Minibinder designs against TIFAB

The binder covers a patch of strands and adjoining loops on mammalian TRAF-interacting protein with FHA domain-containing protein B (TIFAB). This surface mixes nonpolar side chains, accessible backbone groups and charges of both signs. All structures and outcomes here come from computation, not measurement.

Target sequence: MEKPLTVLRVSLYHPTLGPSAFANVPPRLQHDTSPLLLGRGQDAHLQLQLPRLSRRHLSLEPYLEKGSALLAFCLKALSRKGCVWVNGLTLRYLEQVPLSTVNRVSFSGIQMLVRVEEGTSLEAFVCYFHVSPSPLIYRPEAEETDEWEGISQGQPPPGSG

Starting minibinder, 85 residues: GYRRQIRLMIRLIKEFQRALEEEDSERVRRLARKLRRALRKFKRMRGEASEEALITFEIIVLSLRFHMRQMGMEEEFERMFREFQ

A model of the two together, with the target as the first chain:
Amino acid sequence: MEKPLTVLRVSLYHPTLGPSAFANVPPRLQHDTSPLLLGRGQDAHLQLQLPRLSRRHLSLEPYLEKGSALLAFCLKALSRKGCVWVNGLTLRYLEQVPLSTVNRVSFSGIQMLVRVEEGTSLEAFVCYFHVSPSPLIYRPEAEETDEWEGISQGQPPPGSG
Amino acid sequence: GYRRQIRLMIRLIKEFQRALEEEDSERVRRLARKLRRALRKFKRMRGEASEEALITFEIIVLSLRFHMRQMGMEEEFERMFREFQ
């Protein structure tokens, strides 16, 4: 490890299950430049034991922009049934969006905040995980996108289900 | 208000991504012009916008660059959208 690694600082929050939703999340995970898979399945690099989570739910994918010496990252949605929300954009199956310095992500009731701190290594990056005691994404529109299961716009009763 | 503008920009970027994937050059050009106008209008509202809206605006511009570069349209991106970086 001759060069500093890009650091992804990842905060996690679940409004109803709380910290127990992330009991198996390590404090630190170093990964090569292949896609980092998040999901419920045994093949996930970050495995979360949540029943609504797909076995392969999303990936964080490093890439090189042409002419750049720095890793960039995109997030790719891998779940067919659930939407992944990133900074106001809803990703459907196989859609992807590049990440900026700070990224608010929501999926299957999970709130995730991803902060990117650039490094110069092209061989690996490192994630530091932190379980937040309080909400990471708080917006009035959150009620309408409660489960991200579809598009319920203009819903008077918050029914939830 | 700026919330309506954000919703419009989100709709437009989604349509733009589909037009790029379908290689529909006329739709790509038309949607690019609509996006540019919407982004300019939002930029004038930045003083009133929430922190979340500003982040969403930044992500939309980043997504434009990402997808246009994958289609070999880097010069078009710079010409049309450089002012928003």
């Amino acid at each position: 490890m001759e060069k500093p690694l890009t650091v992804l600082r990842v905060s996690l929050y679940h409004p109803t299950l709380g910290p127990s939703a992330f009991a198996n999340v390590p404090p630190r995970l170093q990964h090569d430049t292949s896609p980092l898979l998040l999901g419920r399945g045994q093949d996930a690099h970050l495995q979360l034991q949540l029943p609504r989570l797909s076995r392969r739910h999303l990936s964080l994918e490093p890439y090189l922009e042409k002419g750049s010496a720095l890793l960039a990252f995109c997030l790719k949605a891998l779940s067919r049934k659930g939407c992944v929300w990133v900074n106001g954009l809803t990703l459907r199956y196989l859609e992807q969006v590049p990440l900026s310095t700070v990224n608010r992500v929501s999926f299957s009731g999970i709130q995730m905040l991803v902060r990117v701190e650039e490094g110069t290594s092209l061989e690996a990056f490192v994630c530091y995980f932190h379980v937040s005691p309080s909400p990471l994404i708080y917006r009035p529109e959150a009620e309408e996108t409660d489960e991200w299961e579809g598009i319920s716009q203009g819903q008077p009763p918050p029914g939830s289900g | 208000g700026y919330r309506r503008q954000i919703r419009l920009m989100i709709r437009l970027i989604k349509e733009f991504q589909r037009a790029l994937e379908e290689e529909d050059s006329e739709r790509v050009r038309r949607l690019a012009r609509k996006l540019r106008r919407a982004l300019r209008k939002f930029k004038r509202m930045r003083g009133e916008a929430s922190e979340e809206a500003l982040i969403t605006f930044e992500i939309i511009v980043l997504s434009l660059r990402f997808h246009m570069r994958q289609m070999g349209m880097e010069e078009e991106f710079e010409r049309m959208f450089r002012e928003f970086q």

At the start, binder helix 1 sets Ile10 against target Gly88 and Leu89, and Lys14 against target Thr90 and Glu95. Helix 3 supplies the remaining contacts, from binder Glu52 on target Arg104 to binder Arg69 on target Glu65. Each design is made from, and compared with, the best so far, called the working design.

Design 1. Introducing Glu52Arg/Phe66Ile into the binder sharply decreases its predicted affinity for the target. Binder Glu52 ordinarily forms a salt bridge with target Arg104, while Phe66 rests against target Tyr63, Cys74, Gln96 and Pro98. The variant cannot be placed reliably on the target. Charge repulsion and loss of the aromatic ring are both plausible causes, and this pairing does not separate them.

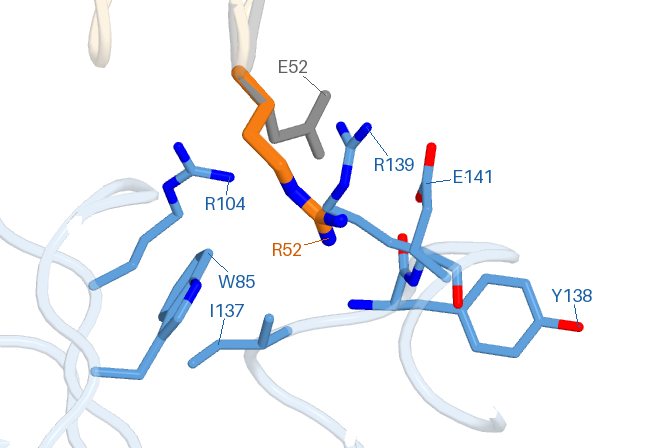
Glu52Arg overlaid on the earlier pose, with the old side chain gray, the new one orange, and target residues including Arg104 and Arg139 blue. Each close-up shows one of several predicted models, with close polar atoms joined by dashes; the text follows the consensus of the predictions, so the two can differ.

Design 2. Lys14Ser/Leu62Ile is evaluated next. This binder is predicted to bind more weakly than the working design. Binder Lys14 had a hydrogen bond to the target's Thr90 backbone and a salt bridge to its Glu95, while Leu62 lay against target Pro98 and Ser100. The new contacts are uncertain. Serine lacks lysine's reach and charge, and isoleucine branches closer to the backbone than leucine, so either could contribute.

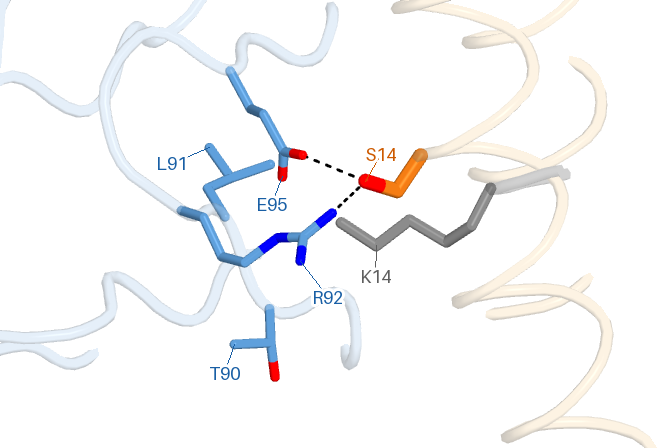
Lys14Ser beside target Thr90, Arg92 and Glu95.

Design 3. The Glu58His/Leu62His variant's predicted affinity sinks far below that of the working design. Binder Glu58 only grazes target Ser100, whereas Leu62 sits against both Pro98 and Ser100. With the histidines, no dependable binding arrangement emerges. A rigid polar ring may fit poorly at position 62, although the lost charge at 58 could also matter.

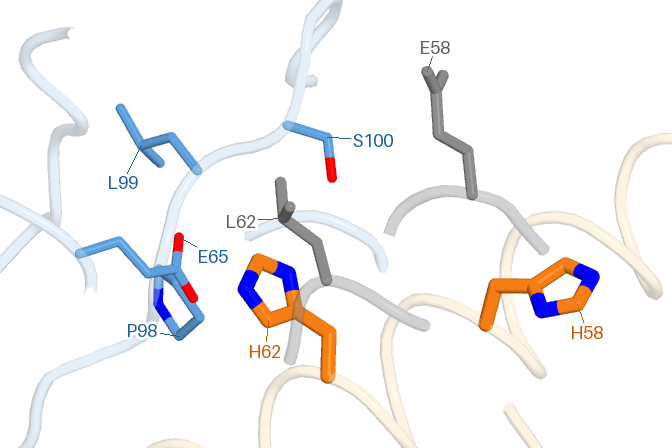
Glu58His and Leu62His near target Glu65, Pro98 and Ser100.

Design 4. Consider Arg3Asn/Leu62Tyr, which greatly worsens modelled binding. Binder Arg3 has no lasting contact with the target at this stage, so suspicion falls on replacing Leu62 over target Pro98 and Ser100. Tyrosine may be too bulky there, but the variant's placement is unresolved and neither mutation is tested alone.

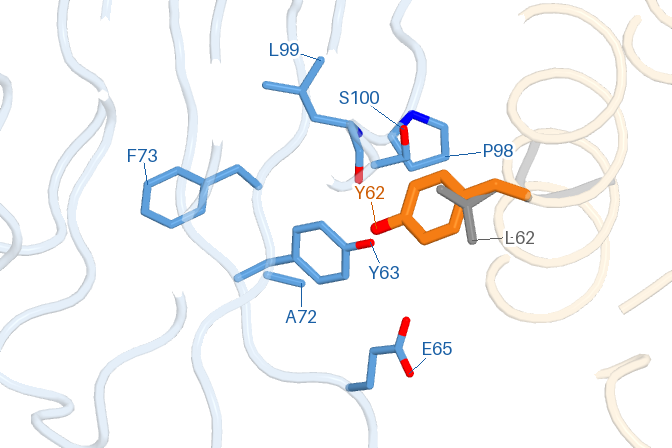
Leu62Tyr superimposed on the earlier pose, near target Tyr63, Glu65, Pro98 and Ser100.

Design 5. Introducing Leu62Met/Phe66Trp greatly decreases predicted affinity. Both original binder residues lean on target Pro98, and the variant has no trustworthy pose from which to read new contacts. Both replacements are hydrophobic, which suggests that this region needs a suitable shape as well as nonpolar surface.

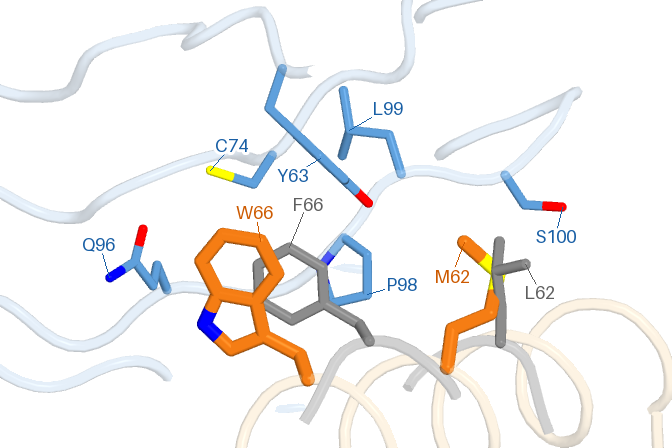
Leu62Met and Phe66Trp with target Tyr63, Cys74, Gln96 and Pro98.

Design 6. With Arg18Lys/Thr56Asp, the binder is expected to bind far more weakly than the working design. Binder Arg18 lies near the like-charged target Arg92, and lysine keeps that charge. Binder Thr56 hydrogen-bonds to the backbone of target Asn87. Aspartate would bring a charge that is costly to bury against backbone, a possible explanation that the variant's uncertain placement cannot confirm. The starting sequence remains the working design.

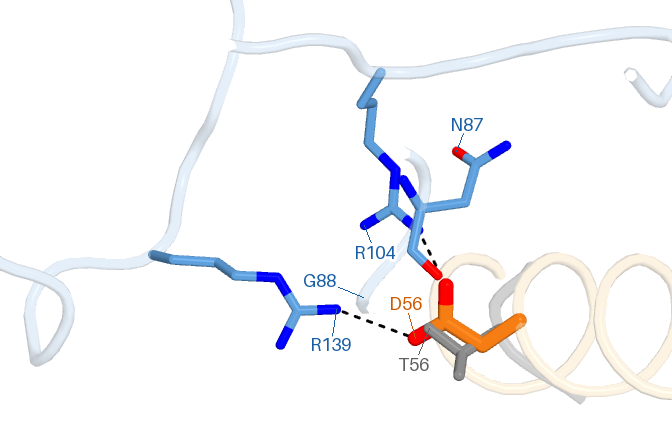
Thr56Asp near target Asn87, Gly88 and Arg104.

Design 7. The Ile13Arg/Leu31Ile variant's computed affinity rises above that of the working design. Binder Ile13 hardly reaches target Leu89, but Arg13 lies against it, plausibly using the long hydrocarbon portion of its side chain. Position 31, in helix 2, makes no sustained target contact in either form. The binder shifts, and its Lys14 loses the hydrogen bond to target Thr90. Arg13 is the likelier source of the gain, though it is not isolated. Both mutations are carried forward.

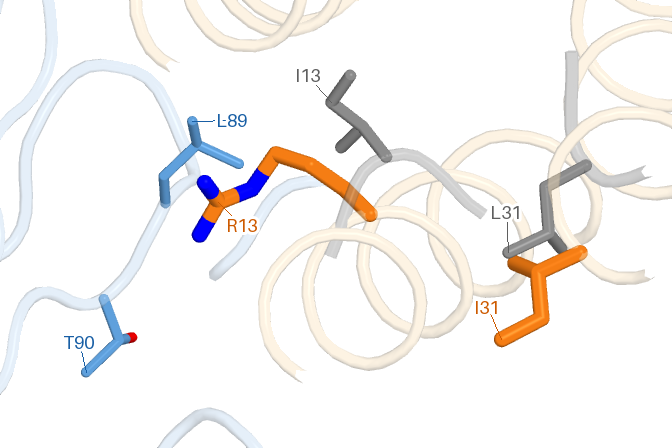
Ile13Arg and Leu31Ile, shown with target Leu89 and Thr90.

Design 8. Consider Thr56Ile/Ile59Val, which makes predicted binding much worse. Binder position 56 trades its hydrogen bond to the target's Asn87 backbone for packing against Asn87 and Gly88. Binder Ile59 spans target Asn87, Leu89, Leu99 and Ser100, but the shorter valine keeps only Asn87. The binder moves, bringing its Glu74 against target Lys66, which apparently does not offset the losses in the middle of the interface.

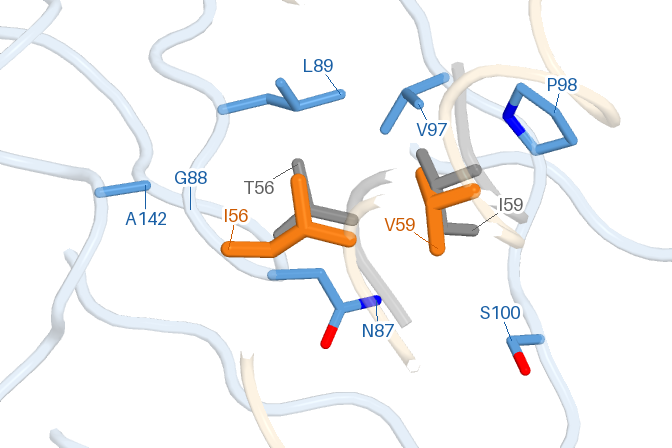
Thr56Ile and Ile59Val facing target Asn87, Gly88, Leu89 and Ser100.

Design 9. Introducing Lys14Arg/Glu21Arg increases predicted affinity. In the working design, binder Lys14 no longer engages the target consistently. Arg14 hydrogen-bonds to the target's Thr90 backbone, forms a salt bridge with its Glu95, and lies against its Arg92 despite their like charges. Arginine's broad, hydrogen-donating tip may suit this site. Binder position 21 has no persistent contact before or after, but its charge reversal could contribute. Elsewhere, binder Arg7 meets target Glu147 and binder Ile59 leaves target Leu99. Both mutations are kept.

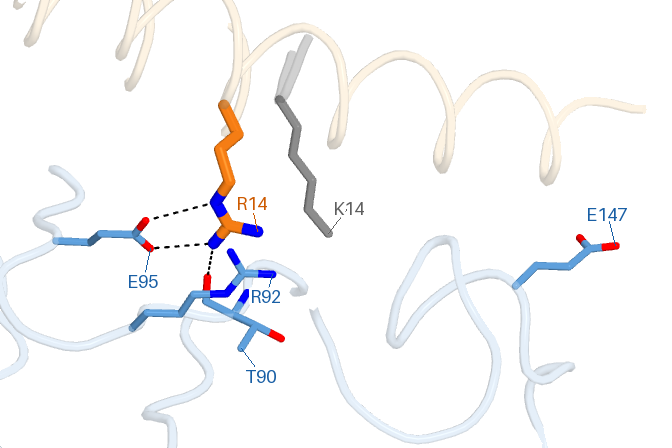
Lys14Arg with target Thr90, Arg92, Glu95 and Glu147.

Design 10. Ile55Glu/Ser63Ile gives a binder predicted to bind more weakly than the working design. Binder position 55 exchanges packing on target Asn87 for a salt bridge with Arg104, and Ile63 settles against target Pro98, which serine only brushed. However, the pose changes: binder Thr56 loses its hydrogen bond to target Asn87, and binder Arg7 and Arg69 lose their packing against target Glu147 and Glu65, respectively. The local gains seem to cost more than they return.

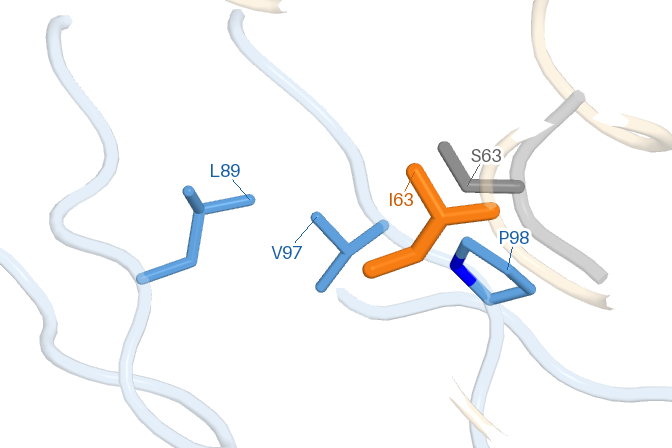
Ser63Ile beside target Leu89, Val97 and Pro98.

Design 11. The Glu51Lys/Phe66Trp variant's modelled affinity falls far below that of the working design. Binder Trp66 touches the same target residues as phenylalanine (Tyr63, Cys74, Gln96 and Pro98), and position 51 makes no regular contact either way. The contacts do not explain the drop. Tryptophan also appears in design 5, hinting that the larger ring fits poorly, but an effect of the charge reversal remains possible.

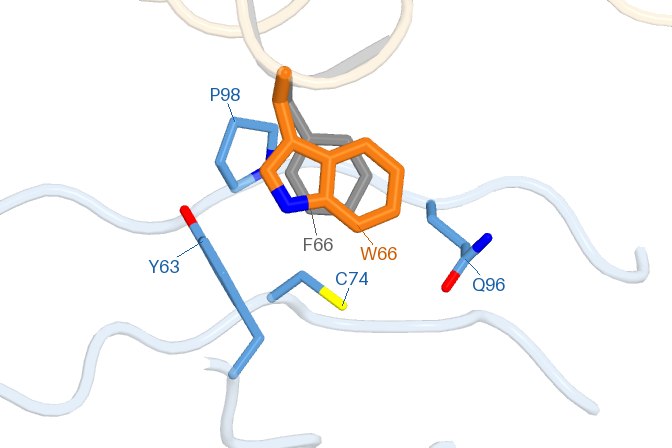
Phe66Trp among target Tyr63, Cys74, Gln96 and Pro98.

Design 12. Consider Thr56Val/Gln70Arg, which is predicted to worsen binding. Valine resembles threonine in shape but lacks its hydroxyl, so binder position 56 loses the bond to the target's Asn87 backbone and instead touches Gly88 and Trp148. Binder Arg70 hydrogen-bonds to target Gln96, which Gln70 scarcely reached, and binder His67 gains a bond to that residue's backbone. The lost hydroxyl may outweigh these additions, or Arg70 may carry a cost of its own.

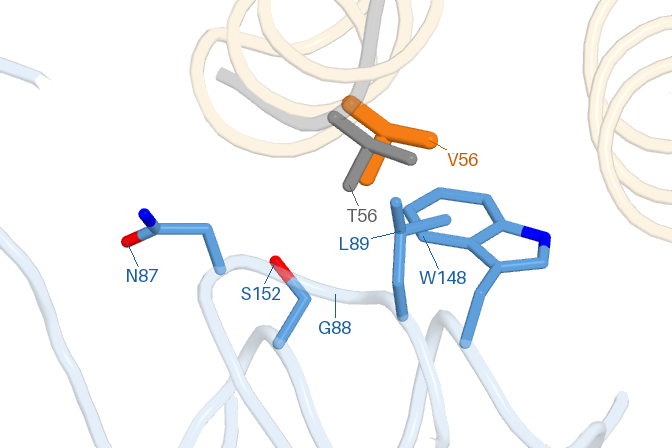
Thr56Val near target Asn87, Gly88 and Trp148.

Design 13. Introducing Arg18Val/Ile55Tyr decreases computed affinity. Binder position 18 has no stable target contact before or after, and Tyr55 rests on target Asn87 just as isoleucine does. The contacts offer no explanation, though valine's low helix propensity and tyrosine's bulk are possible factors.

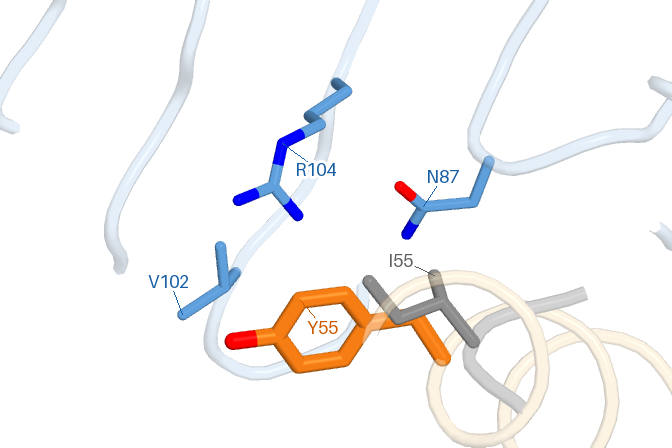
Ile55Tyr with target Asn87, Val102 and Arg104.

Design 14. Ile6Val/Arg13Ala is evaluated, and this binder is expected to bind more weakly than the working design. Binder Val6 gives up isoleucine's contact with target Trp148 and merely skims Glu141, while Ala13 hardly reaches target Leu89. Binder Gln17 gains contacts with target Glu95 and Gln96, and binder Arg21 pairs with Glu95, but binder Arg7 and Arg14 lose packing. The result fits a benefit from a long side chain at position 13, without isolating it.

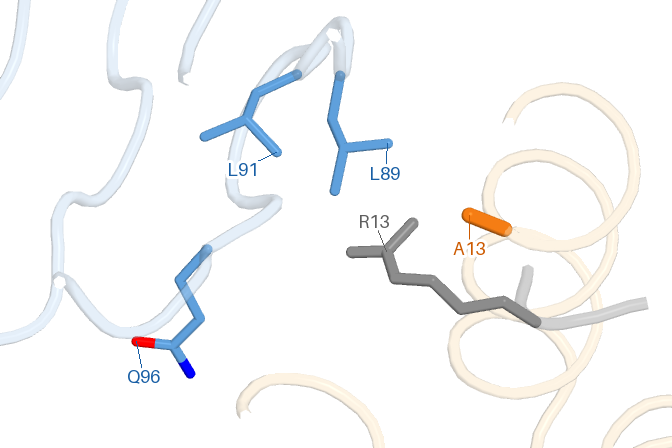
Arg13Ala near target Leu89, Leu91 and Gln96.

Design 15. The Thr56Val/Leu62Lys variant's predicted affinity stays about level with that of the working design. Binder Val56 again lacks the bond to target Asn87 and touches Trp148. Lys62 keeps contact with target Pro98 but not Ser100, and binder Arg3 gains a salt bridge to target Glu147. Lysine's flexible hydrocarbon stem may partly stand in for leucine. Neither original residue is indispensable in this combination, but the variant is not adopted.

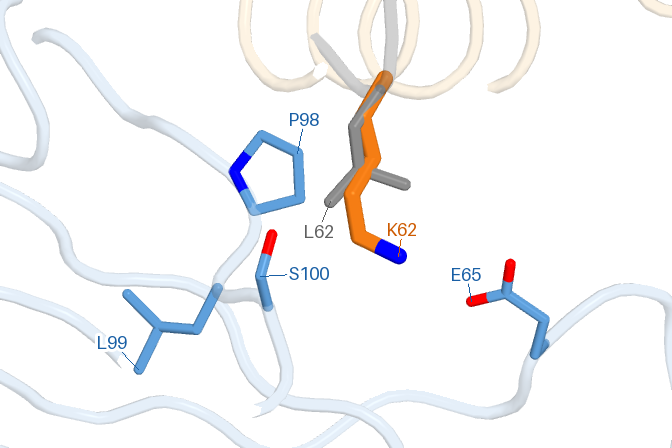
Leu62Lys beside target Glu65, Pro98 and Ser100.

Design 16. Consider Ile6Val/Ile59Thr, which improves modelled binding. Binder Thr59 preserves isoleucine's packing against target Asn87 and Leu89 and adds a hydrogen bond to Asn87, while Val6 loses touch with target Trp148. Elsewhere, binder Arg13 bonds to the target's Thr90 backbone, Gln17 meets target Glu95, and Glu51 pairs with target Arg104. Since Ile6Val also occurs in design 14, threonine is the likelier contributor, perhaps because it serves both a polar and a nonpolar neighbour. Both mutations enter the working design.

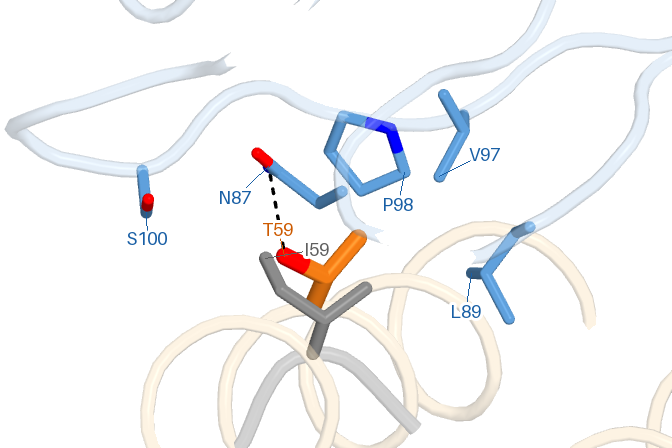
Ile59Thr facing target Asn87, Leu89 and Pro98.

Design 17. Introducing Arg14Glu/Gln17Ser leaves predicted affinity essentially unchanged. By now, binder Arg14 merely sits near the like-charged target Arg92, and Glu14 only grazes target Thr90. Ser17 loses most of glutamine's contact with target Glu95, while binder Glu52 gains a salt bridge to target Arg104. Relief of repulsion may balance the lost packing. The working design stays as it is.

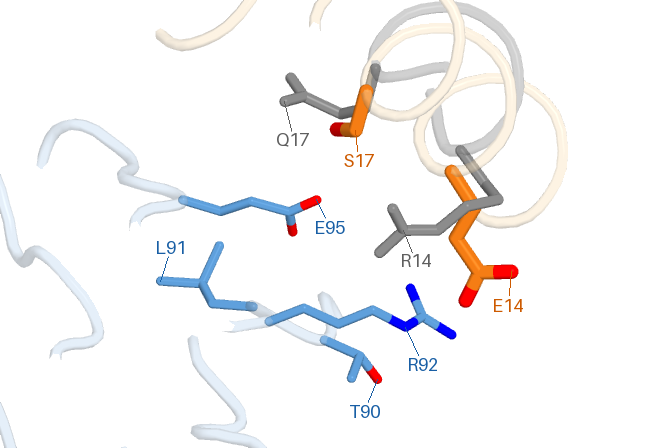
Arg14Glu and Gln17Ser with target Thr90, Arg92 and Glu95.

The best overall is design 16, which carries Ile6Val/Ile13Arg/Lys14Arg/Glu21Arg/Leu31Ile/Ile59Thr. Its interface is modelled with confidence, and its predicted binding is far better than that of the start.

Final sequence: GYRRQVRLMIRLRREFQRALREEDSERVRRIARKLRRALRKFKRMRGEASEEALITFETIVLSLRFHMRQMGMEEEFERMFREFQ

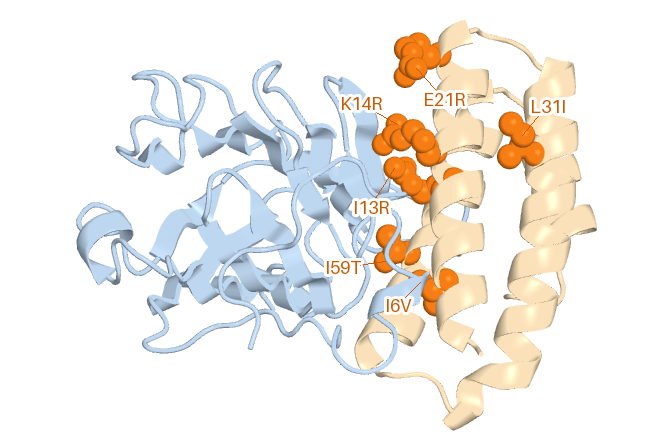
The whole final complex, with the target pale blue, the binder pale orange, and side chains that differ from the start as orange spheres.

The predictions favor a binder that covers target Asn87 through Thr90 with both packing and hydrogen bonds. Binder Ile10, Ile60 and a long Arg13 gather around target Leu89, with Arg13 also reaching the Thr90 backbone. Small hydroxyl-bearing threonines at binder positions 56 and 59 bond to target Asn87, and Ile55 rests against it. Around target Pro98, the preference is for phenylalanine at binder position 66 and leucine at 62, though lysine at 62 is tolerated alongside Val56.

Complementary charges complete the modelled interface: binder Glu51 and Glu52 by target Arg104, binder Arg65 and Arg69 by target Glu65, and binder Arg21 by target Glu95. Binder position 14 appears to accept either charge in the final setting.

The predictions disfavor designs with isoleucine or tryptophan at binder position 66, rings at 62, alanine at 13, aspartate at 56, or positive charge at 51 or 52. Because the mutations come in pairs, each of these cautions is an inference. A new contact is best judged by whether the rest of the interface survives it.